# Editing a nanobody against an archaeal HEPN protein

Target, an archaeal HEPN protein: MKKQTINLRKLVKLKILQIVEPSENLKNSYLQKSDDSLKSAKILSTNGQYADAIALSYFSMYYSVLALFYLIGVKSENHNASIFLLKRIFDIDNEVIKKAKFERKDKQYYPNFAVSEKEVLDALISAEDFNAEILNFITGLTFKDRDSYFKKAKDFLEIY

Starting nanobody, numbered sequentially rather than by an antibody scheme: QVQLVESGGGSVQPGESLRLSCQASGRLFDWLMVAWYRQAPGKQRELVARIGRLNARNYGDSAWGRFTISRDNTRNTVYLQMTSLNVEDTAVYYCNGKLRIGLWYGDSEDYWGRGTQVTVSS

In silico complex, binder last:
Amino acid sequence: MKKQTINLRKLVKLKILQIVEPSENLKNSYLQKSDDSLKSAKILSTNGQYADAIALSYFSMYYSVLALFYLIGVKSENHNASIFLLKRIFDIDNEVIKKAKFERKDKQYYPNFAVSEKEVLDALISAEDFNAEILNFITGLTFKDRDSYFKKAKDFLEIY
Amino acid sequence: QVQLVESGGGSVQPGESLRLSCQASGRLFDWLMVAWYRQAPGKQRELVARIGRLNARNYGDSAWGRFTISRDNTRNTVYLQMTSLNVEDTAVYYCNGKLRIGLWYGDSEDYWGRGTQVTVSS
């Protein structure tokens, strides 16, 4: 079976992945979306809606990554590219969010598959830990750091 | 539960380099966010650098561009590579480990090493 790959050149050409003006407002908006999604996932878990809770725990993680990207000046409309750039630009381990993305997809397409309470709690813990790492990183960035990451992202994406 | 032992401090001349190590005892190293702080005589303790569980790295203004933090989970060790040292870097350097407690935001437990002296003088 053909392995799914990220065509960065196509994504840049179509402006799905692009350099934009850094934005504190969009960073704050996506941090709020991240927090709201995690709160909703916890509520769904409490009500026994485990597959939906797992899906929202993933989206919470993804929105925290987009918050970081808008702070730096990167716009992305592609999940795989965002996860790749998290490692490539920031050197932040992306295996946790990759796993969460896969688990969300798996539960979405197999609705008869039972999801245990343990699986949901593990997903919530993973999302909370991941979001804490991203938030700690964001709050610790100086203006020198932000400028440096903007230039690094710009140089990388302009190759394409 | 967690003991942090700093090493690698010493006396050097301006422009030279040092590598500090912070080794953690126990099985909780992989769960720690680890940081280096420093305190010069008469000054408040300040963040030098920190590294999260997922390798996210932050640097204080005094360290930016000169210092690099890294972690080696197979050796339970965090390193601070310091280059282009100047007399203003003279301080006691402390390793801090922060462990999150519980499912929700907020609670954590801090662990501190005893510190290692770095002296930069002509």
């Amino acid at each position: 079976m053909k392995k799914q790959t990220i065509n960065l050149r196509k994504l840049v050409k179509l402006k799905i992945l692009q350099i934009v003006e850094p934005s504190e407002n969009l960073k704050n908006s996506y941090l709020q979306k991240s927090d709201d999604s995690l709160k909703s996932a916890k509520i769904l878990s409490t009500n026994g809606q485990y597959a939906d809770a797992i899906a929202l725990s993933y989206f919470s993680m993804y929105y925290s990554v987009l918050a970081l990207f808008y702070l730096i000046g990167v716009k992305s409309e592609n999940h795989n590219a965002s996860i790749f750039l998290l490692k490539r630009i920031f050197d932040i381990d992306n295996e946790v969010i990759k796993k969460a993305k896969f688990e969300r997809k798996d539960k979405q397409y197999y609705p008869n598959f039972a999801v245990s309470e343990k699986e949901v709690l593990d997903a919530l813990i993973s999302a909370e830990d991941f979001n804490a790492e991203i938030l700690n990183f964001i709050t610790g960035l100086t203006f020198k750091d932000r400028d440096s990451y903007f230039k690094k992202a710009k140089d990388f994406l302009e190759i394409y | 539960q967690v003991q942090l032992v700093e090493s690698g401090g010493g006396s050097v001349q301006p422009g030279e380099s040092l590598r500090l190590s912070c080794q953690a005892s126990g099985r909780l190293f992989d769960w720690l966010m680890v940081a280096w702080y420093r305190q010069a005589p008469g000054k408040q303790r300040e963040l030098v650098a920190r590294i999260g569980r997922l390798n996210a790295r932050n640097y204080g203004d005094s360290a930016w561009g000169r210092f690099t933090i890294s972690r080696d989970n197979t050796r339970n060790t965090v390193y601070l590579q310091m280059t282009s040292l100047n007399v203003e870097d003279t301080a006691v350097y402390y390793c801090n480990g922060k462990l999150r407690i519980g499912l929700w935001y907020g609670d954590s437990e801090d662990y501190w090493g005893r510190g290692t002296q770095v002296t930069v003088s002509s």

The structures and effects described here come from a model, so they are plausible predictions that nobody has measured.

## G52D+N58L

Both edits fall in the binder's CDR2. Gly52 grazes target Glu133, while Asn58 lies against target Phe137 and Gly140 and hydrogen-bonds to their backbone.

Under G52D+N58L, predicted affinity drops sharply, and the model cannot place the binder reliably. Leucine cannot make those hydrogen bonds, and aspartate may repel Glu133, so either could be responsible. The starting sequence remains the working design.

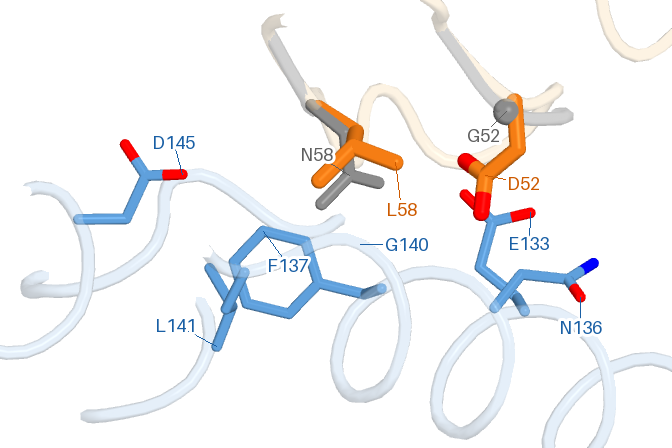
G52D+N58L laid onto the earlier pose near target Glu133, Phe137 and Gly140, with old side chains gray, new ones orange and target residues blue. Throughout, dashed lines are the polar contacts of just the one model drawn; the text follows the consensus of the predictions, so the two can differ.

## N58Y

This variant changes only Asn58, swapping the small amide that bonds to the target backbone for an aromatic ring.

Checked in silico, N58Y looks like a major downgrade and is dropped. No dependable pose emerges, probably because tyrosine is too large to fit against Gly140 and reproduce the amide's bonds.

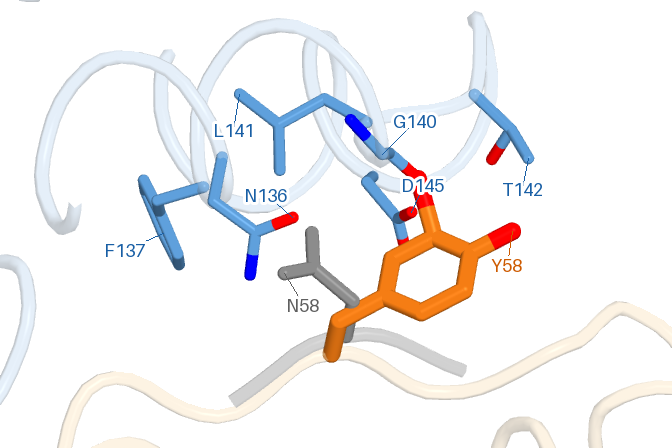
N58Y beside target Asn136, Phe137 and Gly140.

## R100Y

In CDR3, binder Arg100 forms a salt bridge with target Asp129.

The affinity prediction for R100Y is a decline from the working design, which stays. Tyr100 only brushes target Asn136. Binder Leu103 shifts from target Ile125 to Glu128, and binder Tyr105 picks up target Leu135, but these contacts apparently don't repay the lost charge pair.

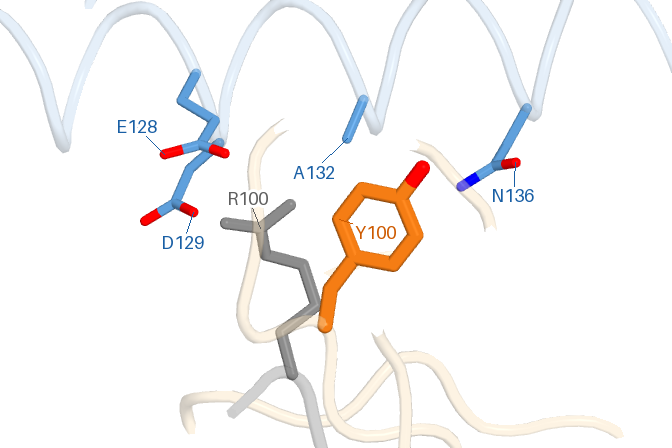
R100Y with target Glu128, Asp129, Ala132 and Asn136.

## N58D

Aspartate keeps the shape that Asn58 presents to target Phe137 and Gly140, but adds a negative charge.

Should N58D be adopted, the target is expected to be held far more weakly, so it is set aside. The binding mode becomes uncertain. Size alone evidently isn't enough: asparagine can donate hydrogen bonds to backbone carbonyls, and a carboxylate cannot.

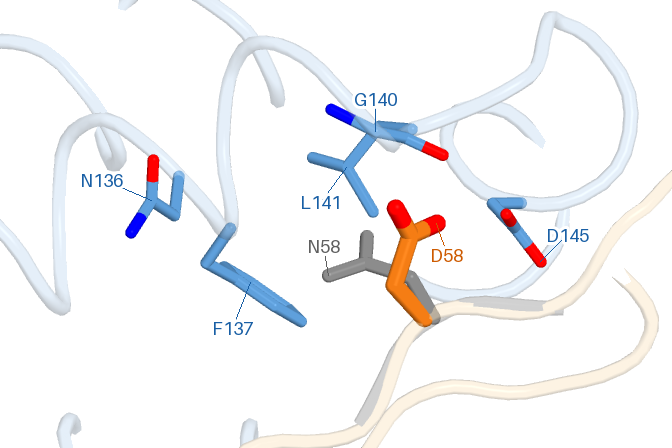
N58D laid onto the earlier pose, near target Phe137 and Gly140.

## R53G+A56I

Binder Arg53 pairs with target Asp129, and Ala56 nestles against target Ile92, Glu133 and Phe137. Both hydrogen-bond to Glu133 through their backbone.

For modelled binding, R53G+A56I is very harmful, leaves no trustworthy pose and is discarded. Isoleucine may overfill alanine's space, or glycine may loosen the loop; this variant cannot separate the two.

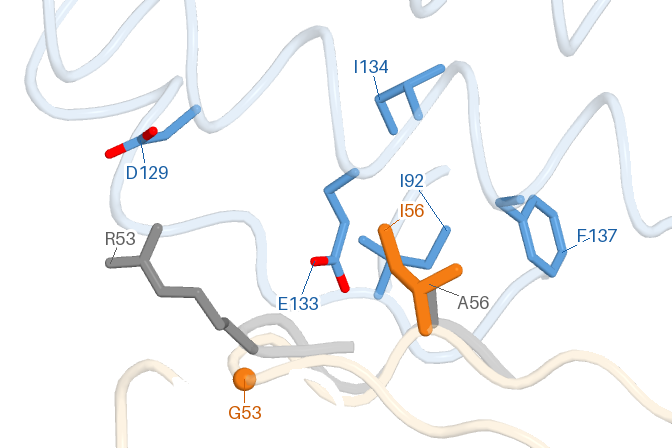
R53G+A56I laid onto the earlier pose, among target Ile92, Asp129, Glu133 and Phe137.

## L103K

Leu103, in the binder's CDR3, rests on target Ile125.

The binder bearing L103K is predicted to engage the target more tightly, and it becomes the working design. Lys103 just reaches target Glu128, while binder Trp104 loses contact with target Lys42. A positive charge may suit this acidic neighborhood, though so light a contact explains little.

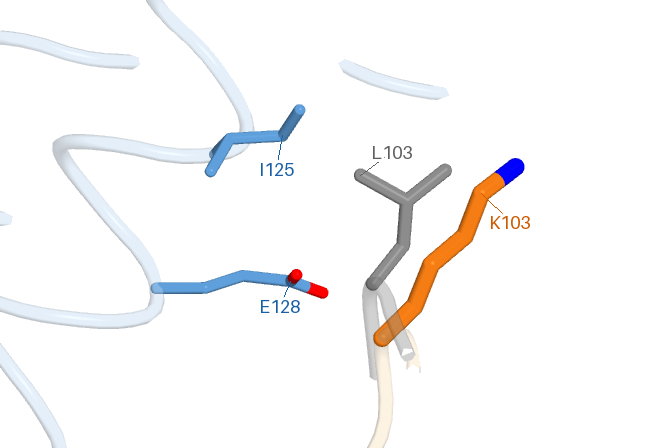
L103K next to target Ile125 and Glu128.

## R53D+N58L

These edits reverse the charge facing target Asp129 and remove the amide that bonds to target Phe137 and Gly140.

Under R53D+N58L, computed affinity falls far below the working design's, and neither edit is kept. The model finds no convincing placement. Repulsion from Asp129 may contribute, but the other Asn58 variants suggest that losing the amide could be enough.

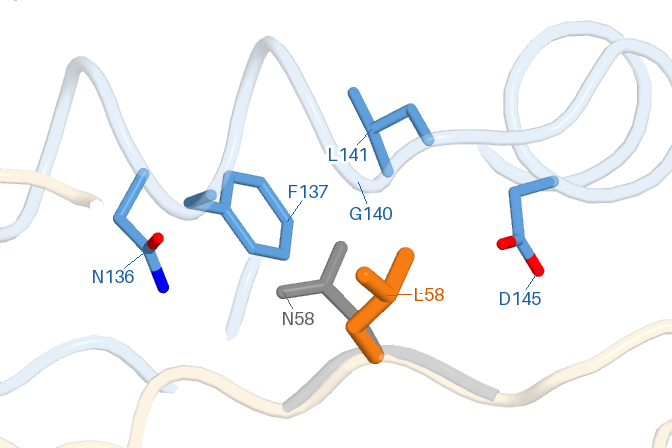
N58L from this variant, laid onto the earlier pose near target Phe137 and Gly140.

## G52P+R53E

Binder Gly52 sits at the edge of target Glu133, and its neighbor Arg53 pairs with Asp129.

In silico, G52P+R53E looks like a severe downgrade, with no reliable pose, and is left behind. Proline could distort the loop that presents its backbone to Glu133, and glutamate brings negative charge to an acidic patch. Their separate costs are unknown.

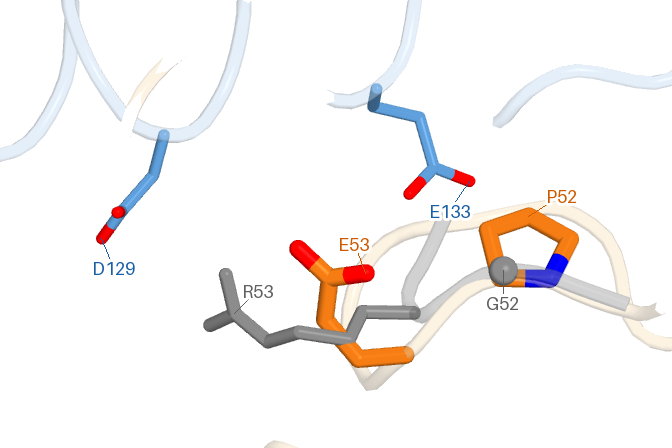
G52P+R53E laid onto the earlier pose, with target Asp129 and Glu133.

## D110N

Asp110, late in the binder's CDR3, has no consistent contact with the target.

The affinity prediction for D110N is an improvement, so it joins L103K in the working design. Asn110 doesn't engage the target either, and the new contact puts binder Lys103 near the like-charged target Lys39. The contacts don't explain the gain, though removing a negative charge might help against an acidic surface.

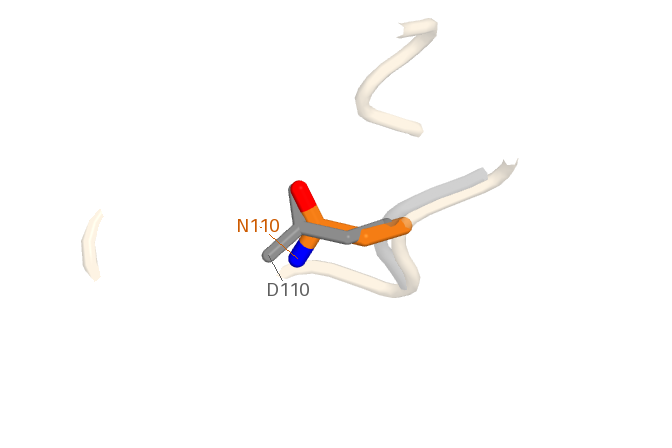
D110N, with no target residue close enough to draw.

## R50P+L54I

Binder Arg50 hydrogen-bonds to target Asn136, including its backbone. Leu54 lies against target Asp93, Phe130 and Glu133, and its backbone bonds to Asp93 and Glu133.

Should R50P+L54I be adopted, the modelled hold on the target weakens greatly, so both edits are dropped. The pose is no longer well defined. Proline removes arginine's bonds and may disturb the strand, while isoleucine's branching could crowd the loop backbone. Neither is isolated here.

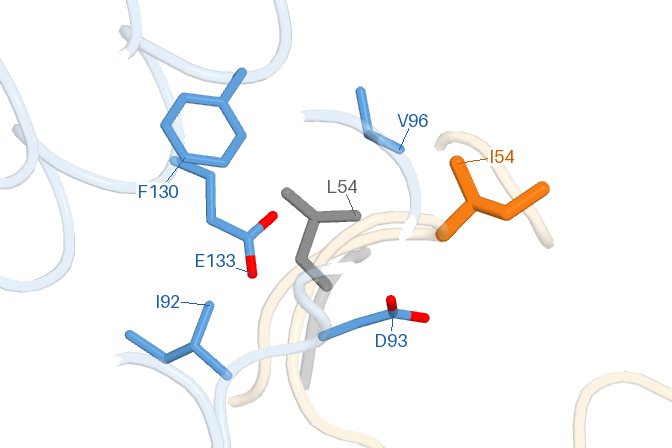
L54I from this variant, laid onto the earlier pose near target Asp93, Phe130 and Glu133.

## M33I

Met33, in the binder's CDR1, leans on target Asn136.

For predicted binding, M33I is very harmful here, and the working design is unchanged. Ile33 hardly reaches Asn136. Binder Trp104 regains target Lys42, but Arg100 stops packing against target Asp129 and Ala132, and Lys103 loses a salt bridge it makes with target Asp35 in the working design. In this background, the shorter, branched side chain may shift how CDR3 sits.

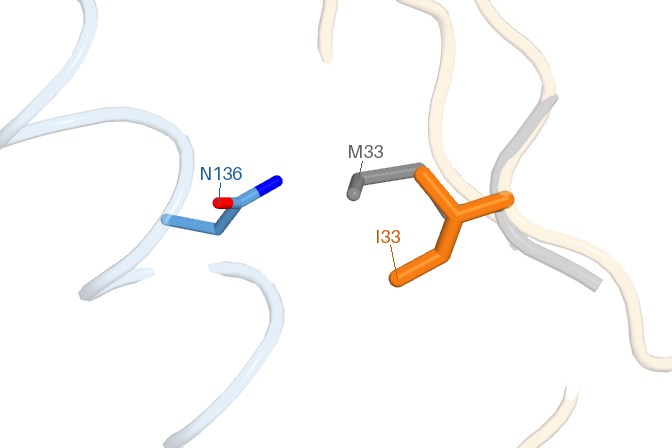
M33I beside target Asn136.

## G52A

This edit adds just a methyl group at binder Gly52, which lightly touches target Glu133.

The binder bearing G52A is expected to engage the target far less tightly and is not kept. Ala52 presses on Glu133, binder Ala56 loses its backbone bond to that residue, and Lys103 moves away from target Lys39. Even a methyl seems to disturb the loop around Glu133, which would also fit the aspartate and proline variants.

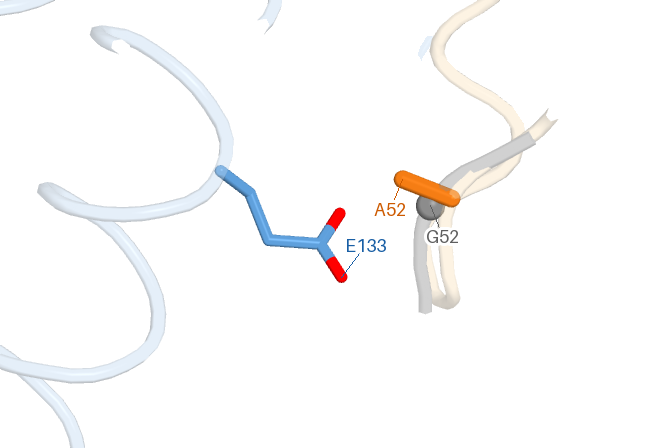
G52A against target Glu133.

## R50H

Here Arg50, which hydrogen-bonds to target Asn136, is edited alone.

Under R50H, predicted affinity moves downward, so arginine stays. His50 only skims Asn136, probably being too short to make the same bonds. Binder Met33 also loses Asn136, Arg100 loses target Ala132, and Lys103 loses its bridge to target Asp35.

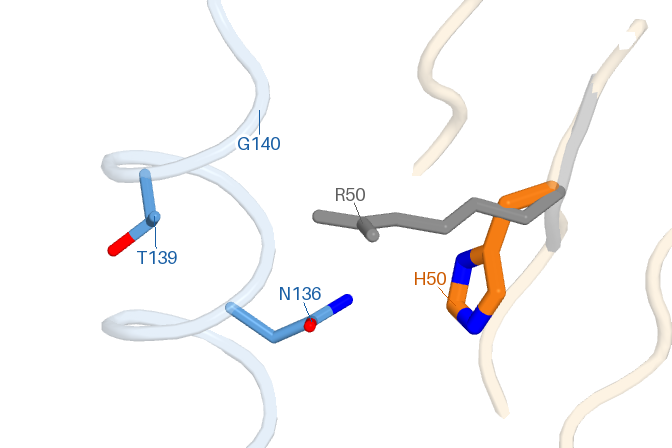
R50H near target Asn136, Thr139 and Gly140.

## F29D+M33I

Both edits are in CDR1, where binder Phe29 has no lasting target contact and Met33 rests on target Asn136.

Checked in silico, F29D+M33I looks like an upgrade, and both edits enter the working design. Asp29 stays off the target and Ile33 hardly meets Asn136. Binder Lys103 now lies against target Ile125, and Trp104 against Lys42 and Leu121. Arg100 gives up its packing on Asp129 and Ala132, and Arg50 keeps only its bond to the Asn136 backbone.

M33I alone was strongly unfavorable in the same background, so F29D makes the difference, perhaps by changing how the loops settle. Whether F29D would help with Met33 in place is untested.

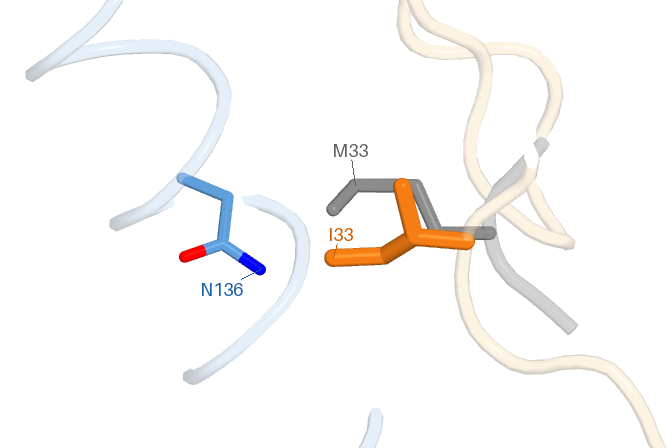
M33I from this variant, beside target Asn136.

## R53A

Binder Arg53 offers a salt bridge to target Asp129 and a backbone hydrogen bond to Glu133.

The affinity prediction for R53A shows no real departure from the working design, which keeps arginine. Ala53 loses the bridge but retains the backbone bond, suggesting that the backbone matters more here. The earlier paired edits therefore probably didn't suffer merely from losing this bridge.

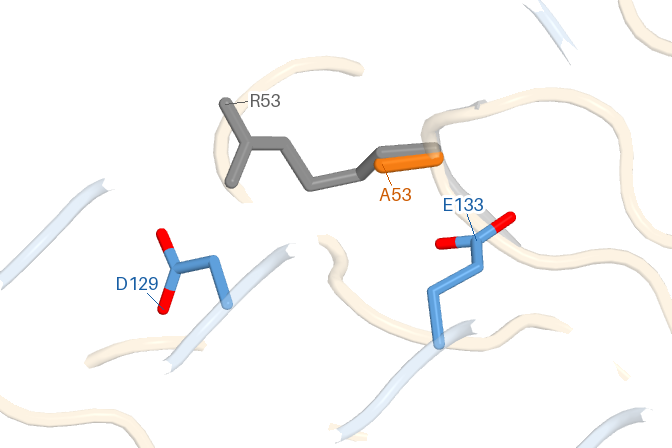
R53A with target Asp129 and Glu133.

## L54F

Binder Leu54 sits against target Asp93, Phe130 and Glu133.

Should L54F be adopted, the target is predicted to be held about equally tightly, so leucine stays. Phe54 keeps both backbone bonds and trades packing on Asp93 for target Val96 and Asp129, while binder Lys103 loses target Ile125. The site seems to accept a larger hydrophobic group without rewarding it.

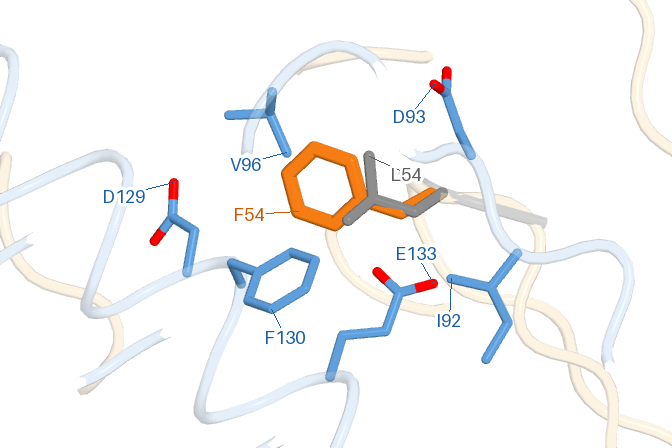
L54F among target Asp93, Val96, Asp129, Phe130 and Glu133.

## R53K

This edit keeps the positive charge with which binder Arg53 meets target Asp129.

For modelled binding, R53K is inconsequential and is not carried forward. Like alanine, lysine preserves the backbone bond to target Glu133 without bridging to Asp129, again implying that the bridge is dispensable.

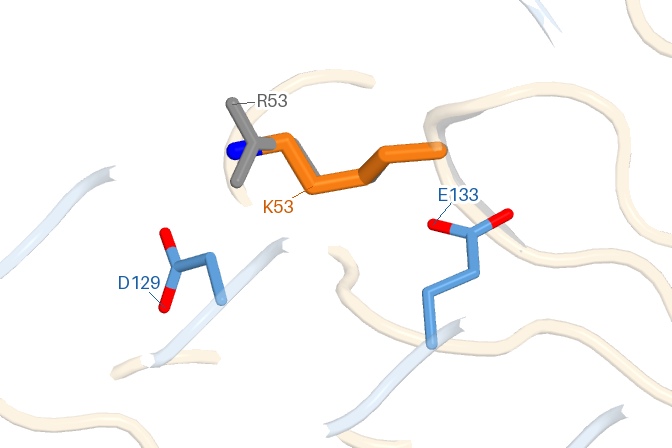
R53K with target Asp129 and Glu133.

## The resulting design and the target's preferences

The best design carries F29D+M33I+L103K+D110N. It is predicted to bind far better than the start, with a confidently modelled interface.

Its sequence: QVQLVESGGGSVQPGESLRLSCQASGRLDDWLIVAWYRQAPGKQRELVARIGRLNARNYGDSAWGRFTISRDNTRNTVYLQMTSLNVEDTAVYYCNGKLRIGKWYGDSENYWGRGTQVTVSS

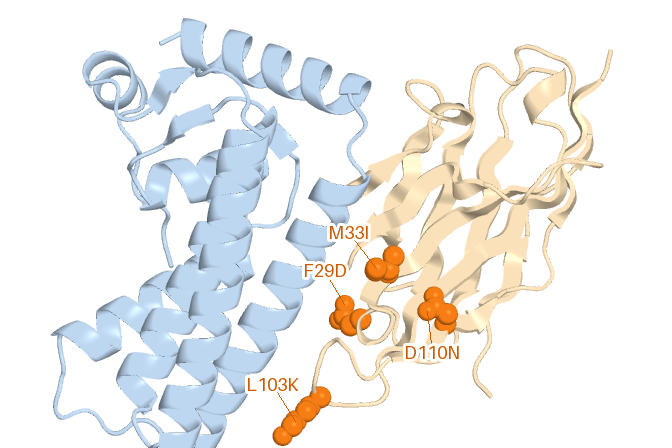
The whole final complex, with the target pale blue, the binder pale orange and the changed side chains as orange spheres.

The predictions favor preserving CDR2, whose backbone at positions 53 to 56 hydrogen-bonds to target Glu133. They favor glycine at 52, asparagine at 58 for the backbone of target Phe137 and Gly140, and arginine at 50 for Asn136. Position 54 takes leucine or phenylalanine, and 53 takes arginine, lysine or alanine. Binder Asn55 and Arg57 meet target Asp91, and framework Trp64 meets Lys144 and Asp145, though none was varied.

In CDR3, the model prefers arginine at 100, facing target Asp129, along with lysine at 103 and asparagine at 110. Binder Trp104 and Tyr105, also unvaried, supply aromatic packing along the target helix from Leu121 to Ala132.

The predictions argue against adding a side chain at 52, replacing the amide at 58, or using Ile33 without Asp29. Prolines and acidic residues in CDR2, and extra bulk at 56, also look risky, although most of that evidence comes from paired edits. The predicted gains all come from edits at the edge of the interface or outside it, with the CDR2 sequence left intact.